The target is a phage protein.

Target sequence: MINMHVDLNIVDGDFVFNSSLSAGKLSAAKVIGQDVKHRIIESGLLVKLVKQRNVNGIAPVLTDLELEVEQDDRLKPGTILITYNSDKTLSIEAETKQYGIMKWAGA

Starting binder: NEDELSDEEERILAFLILIVVENGLLDKFSKDEVEWIYSQLEKYKENLKNEDISPEMKKKEEKRIDNAIKIIEKFLKENQ

The predicted pose of the binder on its target:
Amino acid sequence: MINMHVDLNIVDGDFVFNSSLSAGKLSAAKVIGQDVKHRIIESGLLVKLVKQRNVNGIAPVLTDLELEVEQDDRLKPGTILITYNSDKTLSIEAETKQYGIMKWAGA
Amino acid sequence: NEDELSDEEERILAFLILIVVENGLLDKFSKDEVEWIYSQLEKYKENLKNEDISPEMKKKEEKRIDNAIKIIEKFLKENQ
């Protein structure tokens, strides 16, 4: 689980993994998390949604985000869970093929 | 019901706006769209005063909104 109190601003919080990783493996796993965040931001999905000036609840937004994240082949398909939290953050969980379950909270 | 955003849908839209502003995406919008975004954040900040949430959560969210507004103001000044 992403450590919410350590990251305080959520988007810049530490990624948490459910297994002990060596420093080299942890560094590689954090790159996956950063790449996932960048994929969401660069997809144009959020810009499109804001330009529409309309949302039909959070669920379609989360589904579209999940589809973007599933394009990363380092993640195990069907394990991606994106949650919209009451504090206006997103949490992303996924099982990596090599590094265990990856979780992070972000906007 | 379908013609107007619910209070929750308005909050989700404000959330999406915060994300695009905070992640440097204002250059993907026209000037008119950025001015609309600005007005939406000002509206959200005013509406937040009446939300039934803790004072600590209000202060945190107001700070986030204020930071986003500063980004918008800088963007508009630089792109006049």

Every structure and binding effect below is a computed prediction, and none has been measured.

## Candidate 1: M57I, K60R

The binder's Met57 and Lys60, both in helix 3, have no stable contact with the target. For binding, this pair of mutations is predicted to be beneficial, and it becomes the baseline.

Ile57 packs against target Asp87, and Arg60 hydrogen-bonds to that residue's backbone. Binder Tyr44, Glu51 and Glu61 also engage target Lys88, so anchoring this loop probably explains the gain.

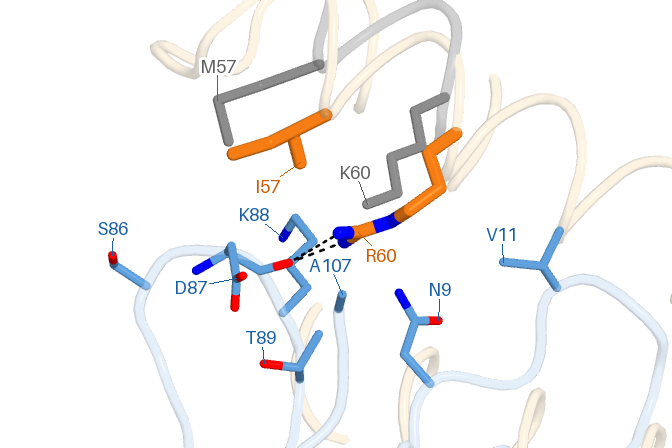
M57I and K60R near target Asp87 and Lys88, with old side chains gray, new ones orange and target residues blue. Only one of the repeated predictions is pictured each time, with dashes for its possible hydrogen bonds; only those that persist from model to model count as bonds in the text.

## Candidate 2: D7R, I19E

In binder helix 1, Asp7 makes no lasting contact, while Ile19 rests on target Leu46. This candidate is predicted to bind more weakly than the baseline.

Arg7 finds no partner, and Glu19 turns to target Leu8 and the Asn9 backbone. A carboxylate is probably a poor substitute for hydrophobic cover over target Leu46.

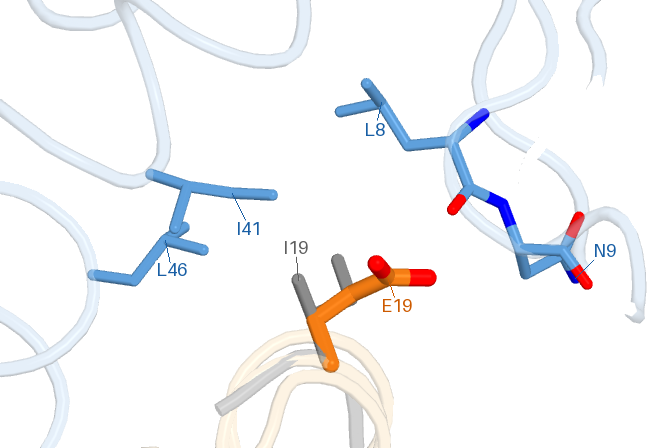
I19E with target Leu8, Asn9 and Leu46.

## Candidate 3: I12F, F15W, E22R, E61D

Binder Ile12 touches target Val55, Gly57 and Ile58, and Phe15 lies against target Tyr84 and Leu90. Binder Glu22 is free, and Glu61 meets target Lys88. After these mutations, expected affinity is about level with the baseline, which stays.

Phe12 reaches target Val61 and Tyr84, Trp15 hydrogen-bonds to the target's Lys88 backbone, and Arg22 pairs with target Asp12. The shorter Asp61 only grazes target Lys88. Larger aromatics seem to fit, though gains and losses may cancel.

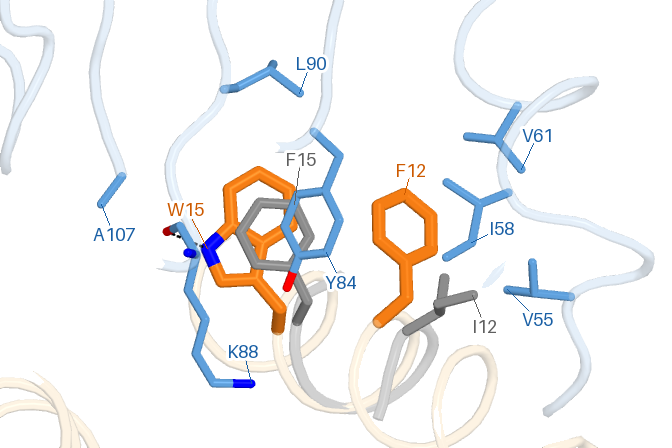
I12F and F15W with target Ile58, Val61, Tyr84 and Leu90.

## Candidate 4: I37F, R64Y

Binder Ile37, in helix 2, contacts target Val50, and Arg64, in helix 3, brushes target Lys88. This variant's modelled grip is far looser than before.

Phe37 still meets target Val50, but Tyr64 engages target Asp7 and Leu8, and the binder shifts. Its Ile17 and Ile19 leave target Val50 and Leu46, suggesting that one or both new rings disturb the hydrophobic fit.

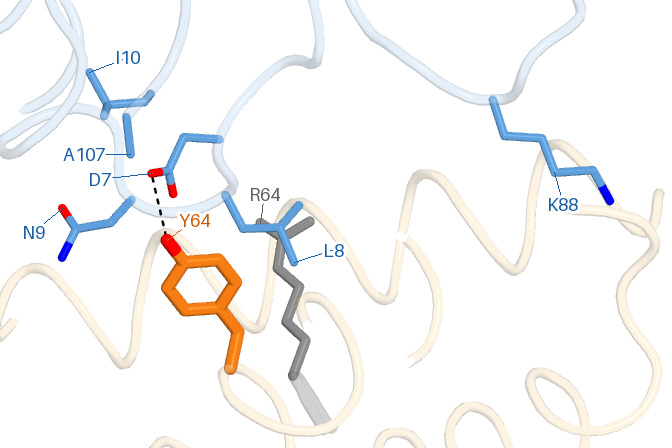
R64Y with target Asp7, Leu8 and Lys88.

## Candidate 5: N23P, D32N

Binder Asn23, late in helix 1, sits against target Ile41, and Asp32 hardly reaches target Arg53. As a result of these mutations, predicted affinity drops sharply.

No reliable pose emerges. Proline lacks a backbone NH and may distort the helix end, although losing the charge at position 32 could contribute.

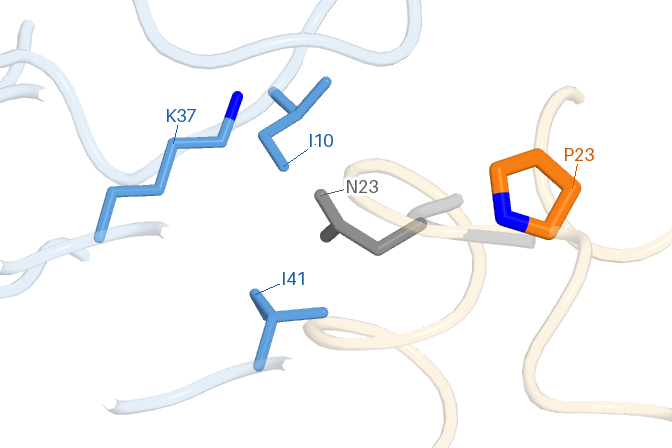
N23P laid onto the baseline pose, near target Lys37 and Ile41.

## Candidate 6: E9H, I12L

Binder Glu9 touches target Val55, and Ile12 covers target Val55, Gly57 and Ile58. With both mutations, the complex is expected to form less readily.

His9 hydrogen-bonds to the target's Val55 backbone, and Leu12 moves toward target Val61 and Tyr84. Elsewhere, binder Tyr44 loses its hydrogen bond to target Lys88, and Glu33 its packing on target Lys51. The contacts don't clearly single out a cause.

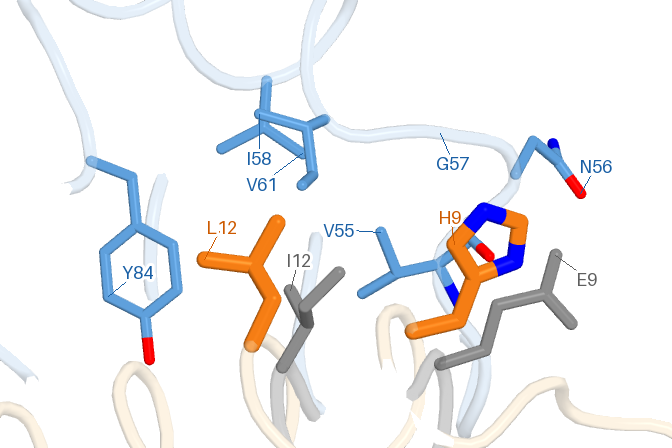
E9H and I12L with target Val55, Ile58, Val61 and Tyr84.

## Candidate 7: L25M, E33K

The binder's loop residue Leu25 lies on target Ile41 and Val47, while Glu33 forms a salt bridge with target Lys51. For binding, the pair is predicted to be highly detrimental.

The complex cannot be placed with confidence. Lys33 would replace an attraction with a repulsion, the likeliest problem, though the flexible Met25 may also pack less well.

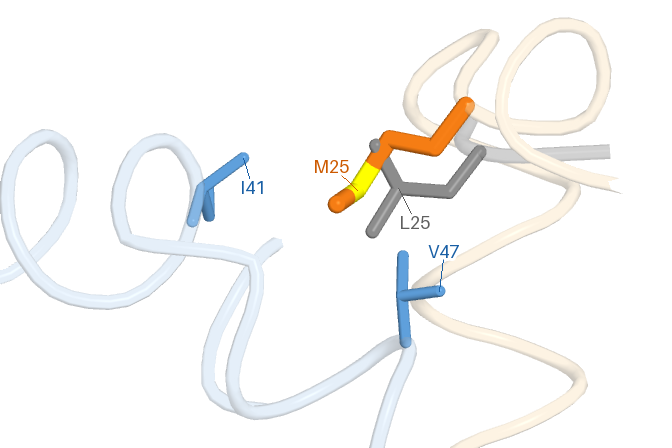
L25M with target Ile41 and Val47.

## Candidate 8: L5K, E9T, I12L, E22D

Binder Leu5 touches target Asn54, Glu9 and Ile12 sit by target Val55, and Glu22 has no regular partner. This candidate is computed to bind about as strongly as the baseline and is not kept.

Lys5 loses contact, Thr9 packs on target Val55 and Gly57, and Asp22 meets target Asn9. Leu12 sits as in candidate 6, so leucine seems tolerable here.

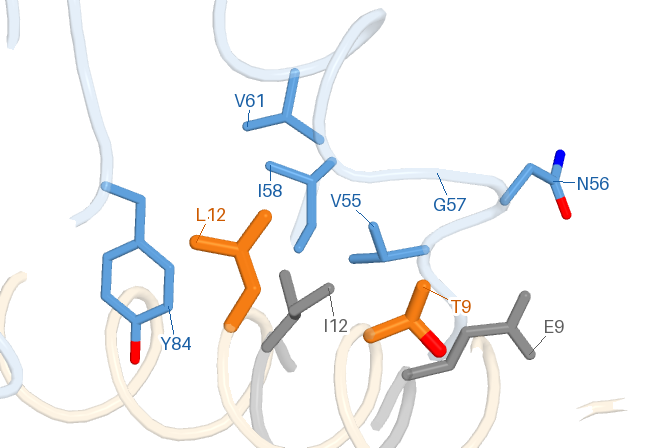
E9T and I12L with target Val55, Gly57, Ile58 and Val61.

## Candidate 9: I17D, N23Q

In binder helix 1, Ile17 contacts target Val50 and Asn23 contacts target Ile41. After these mutations, the binder shows a large predicted loss in affinity.

There is no dependable pose to inspect. Burying aspartate against valine would be costly, but position 23 also changes in candidate 5, so Gln23 cannot be excused.

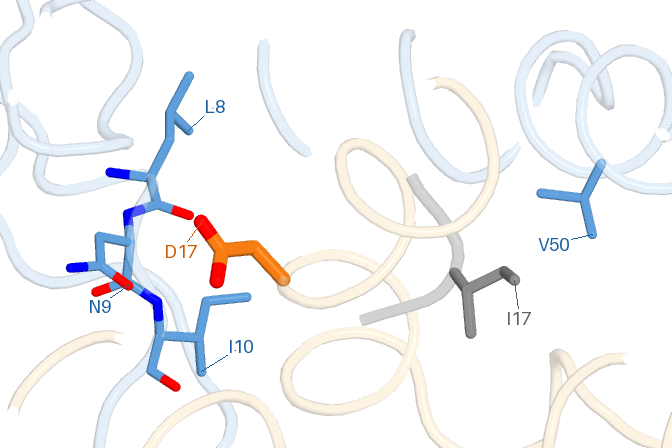
I17D laid onto the baseline pose, near target Val50.

## Candidate 10: L16A, I37F

Binder Leu16 reaches target Leu49 and Val61, and Ile37 touches target Val50. The variant's predicted hold on the target is much weaker than before.

Ala16 keeps only target Leu49, Phe37 stays on target Val50, and the binder moves, pulling its Ile12 off target Val55 and Gly57. Alanine probably leaves a cavity. Phe37 is also suspect, since it accompanies a shift in candidate 4 too.

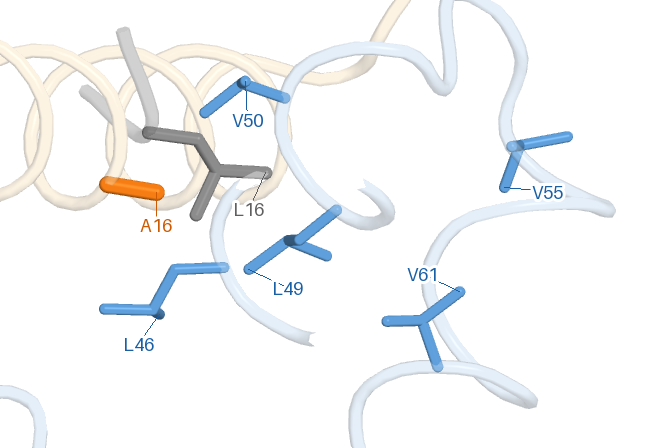
L16A with target Leu49 and Val61.

## Candidate 11: E33Q, E61Q

Binder Glu33 is salt-bridged to target Lys51, and Glu61 lies against target Lys88. As a result of these mutations, computed affinity decreases.

Gln33 keeps the packing without the salt bridge, Gln61 moves to target Ala107, and the pose changes. The amides are similar in size to the acids, so lost attraction to the lysines is the likely reason.

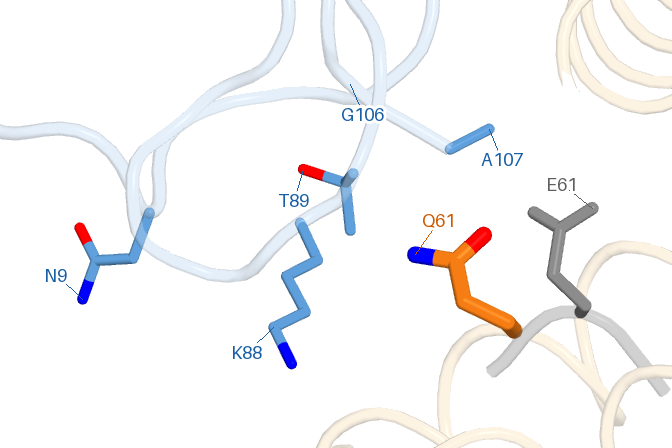
E61Q with target Lys88 and Ala107.

## Candidate 12: L5M, R11S

Binder Leu5, just before helix 1, touches target Asn54, while Arg11 skims target Lys88. With these mutations, the complex is predicted to form more readily, making this the new baseline.

Met5 spans target Asn54 and Val55. Ser11 hydrogen-bonds to target Tyr84 and Lys88, and binder Glu9 to the target's Gly57 backbone. Serine plausibly lets the helix sit closer while removing a positive charge beside a lysine, though Met5 may share the credit.

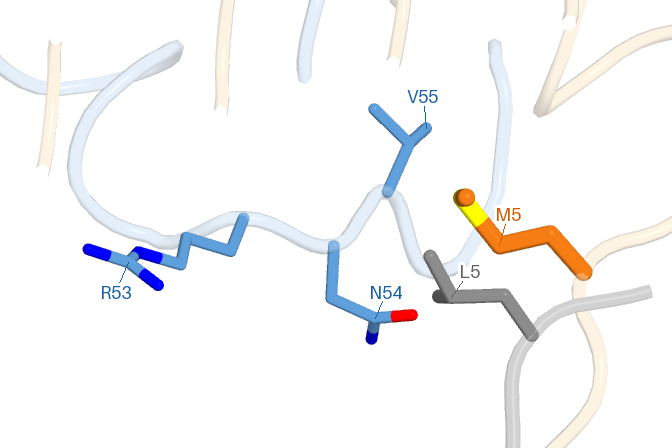
L5M with target Asn54 and Val55.

## Candidate 13: F29L, R64P

The binder's loop residue Phe29 covers target Val47, Val50 and Lys51. Binder Arg64 now packs on target Ala107 and hydrogen-bonds to its backbone. For binding, these mutations are expected to be very harmful.

Leu29 misses target Val47, Pro64 lands by target Leu8 and Asn9, and the binder shifts, lifting its Met5 away. Both reduced hydrophobic cover and a proline in helix 3 could be responsible.

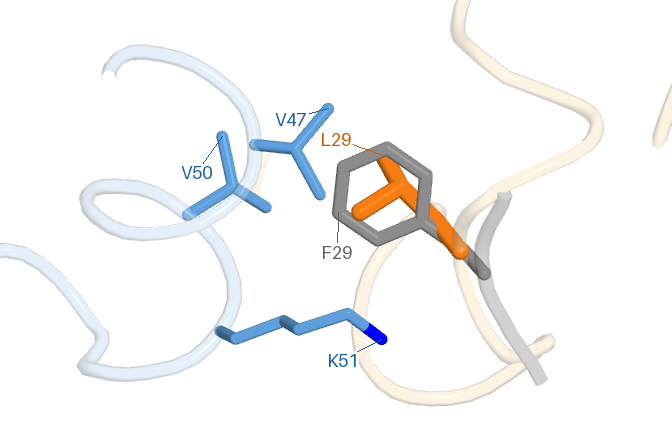
F29L with target Val47, Val50 and Lys51.

## Candidate 14: I57E, R64Y

Binder Ile57 rests on target Asp87, and Arg64 holds target Ala107. This candidate is predicted to bind far more weakly than the baseline.

Glu57 puts a negative charge beside target Asp87, and Tyr64 touches target Asn9 instead of Ala107. Repulsion and a lost backbone hydrogen bond probably weaken helix 3's attachment together.

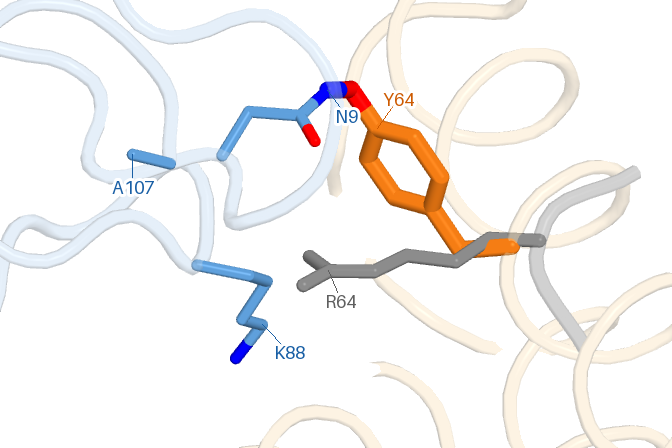
R64Y with target Asn9 and Ala107.

## Candidate 15: E9Q, S11T, V20M, E51D

Binder Glu9 hydrogen-bonds to the target's Gly57 backbone, and Ser11 to target Tyr84 and Lys88. Binder Val20 touches target Leu46, and Glu51 pairs with target Lys88. After these mutations, modelled affinity falls below the baseline.

Gln9 bonds to the target's Val55 and Asn56 backbone, Met20 moves to target Val47 and Val50, and Asp51 keeps the salt bridge. Thr11 loses serine's hydrogen bonds, perhaps because its extra methyl group crowds the site.

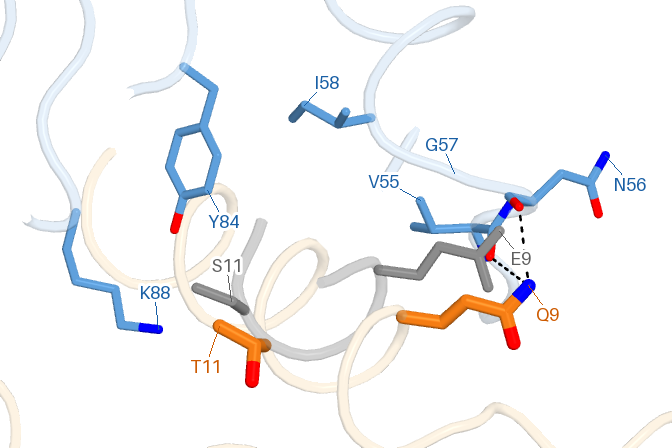
E9Q and S11T with target Val55, Asn56, Tyr84 and Lys88.

## Candidate 16: F29A, R60Y

Binder Phe29 lies across target Val47, Val50 and Lys51, and Arg60 bonds to the target's Asp87 backbone. This variant's computed grip is far looser than before.

Ala29 scarcely reaches the target, Tyr60 packs on target Ala107 without the hydrogen bond, and the binder repositions. Two separate anchors appear to be lost at once.

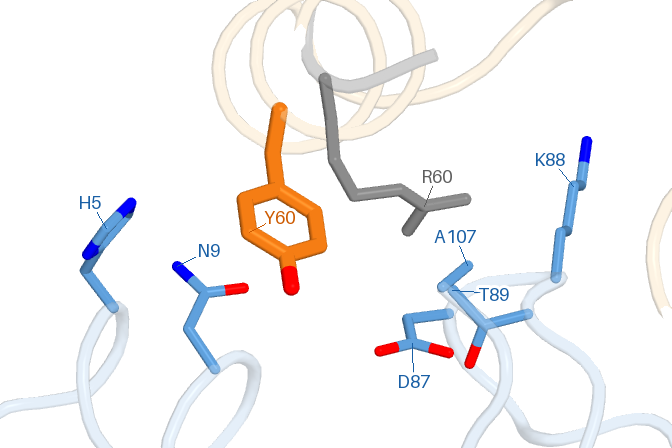
R60Y with target Asp87 and Ala107.

## Candidate 17: I12L, I19L, K28D, I37L

Binder Ile12 now contacts target Val55, Ile58, Val61 and Tyr84. Binder Ile19 touches target Leu46, Lys28 meets target Val47 and Lys51, and Ile37 touches target Val50. As a result of these mutations, predicted affinity increases, and all four enter the baseline.

Leu12 gives up target Val55, Leu19 stays on target Leu46, and Leu37 eases off target Val50 as binder Val20 regains it. Asp28 keeps the backbone hydrogen bond to target Lys51. The contacts explain little, but an acid near that lysine may help, and leucine generally suits helices better than isoleucine.

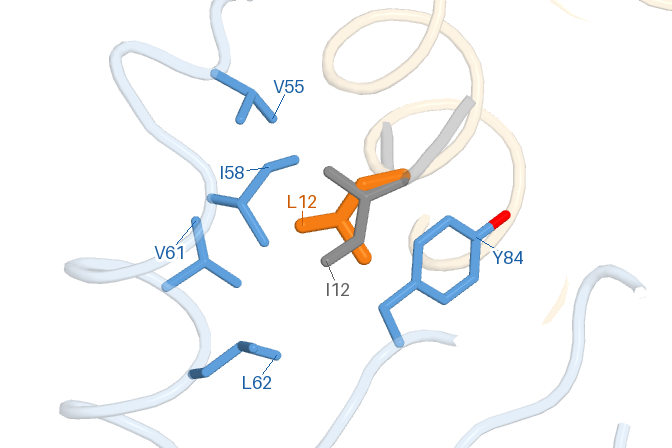
I12L with target Ile58, Val61 and Tyr84.

## Candidate 18: S11V, L16Y, F29E, R64Y

Binder Ser11 bonds to target Tyr84 and Lys88, and Leu16 touches target Leu49. Binder Phe29 covers target Val47, Val50 and Lys51, and Arg64 holds target Ala107. With these mutations, the complex is expected to form much less readily.

No trustworthy pose results. Valine removes a hydroxyl, Tyr16 may be too bulky, Glu29 puts charge on a hydrophobic patch, and Tyr64 recurs from two poor candidates. Their effects cannot be separated.

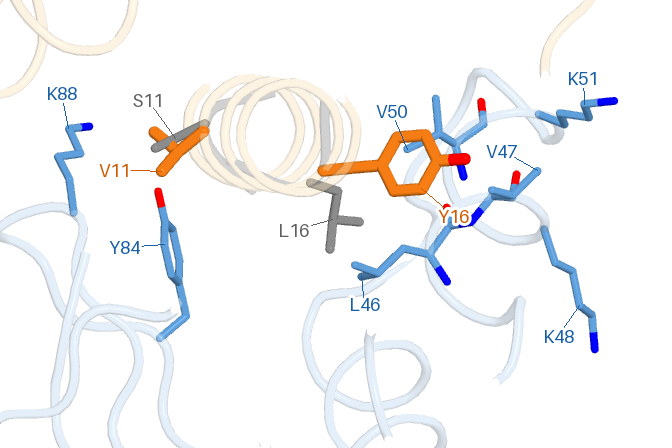
S11V and L16Y laid onto the baseline pose, near target Leu46, Val50, Tyr84 and Lys88.

## The best design and what the predictions favor

Candidate 17 is the best overall, with a confidently modelled interface and far better predicted binding than the start. It carries L5M, R11S, I12L, I19L, K28D, I37L, M57I and K60R.

Final binder: NEDEMSDEEESLLAFLILLVVENGLLDDFSKDEVEWLYSQLEKYKENLKNEDISPEIKKREEKRIDNAIKIIEKFLKENQ

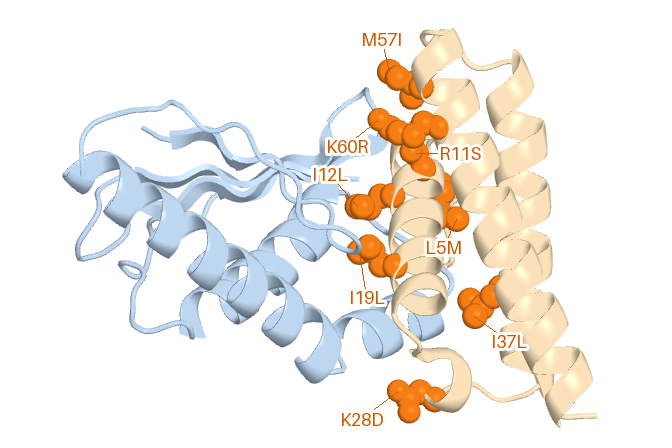
The final complex, with the target pale blue, the binder pale orange and side chains that differ from the start as orange spheres.

The predictions favor a hydrophobic core. Binder Leu12, Leu16, Ile17, Leu19, Val20 and Leu25 cover target Ile41, Leu46, Val47, Leu49, Val50, Ile58 and Val61. Aromatics suit binder position 15, against target Tyr84 and Leu90, and position 29, across target Val47 and Val50.

Around that core, they favor acids facing the target's lysines: binder Glu33 and perhaps Asp28 at Lys51, and Glu51 and Glu61 at Lys88. Binder position 11 does best as a small hydrogen-bonding serine, and Met5 and Glu9 line the target's Asn54 to Gly57 loop. In helix 3, Ile57 packs on target Asp87, while Arg60 and Arg64 bond to the backbone of target Asp87 and Ala107.

Since every candidate combines mutations, individual blame is inferred. Still, the predictions argue against charges in the core, like charges beside target Lys51 or Asp87, helical prolines, smaller side chains at binder positions 16 and 29, replacing Asn23, and aromatic rings at positions 37, 60 and 64.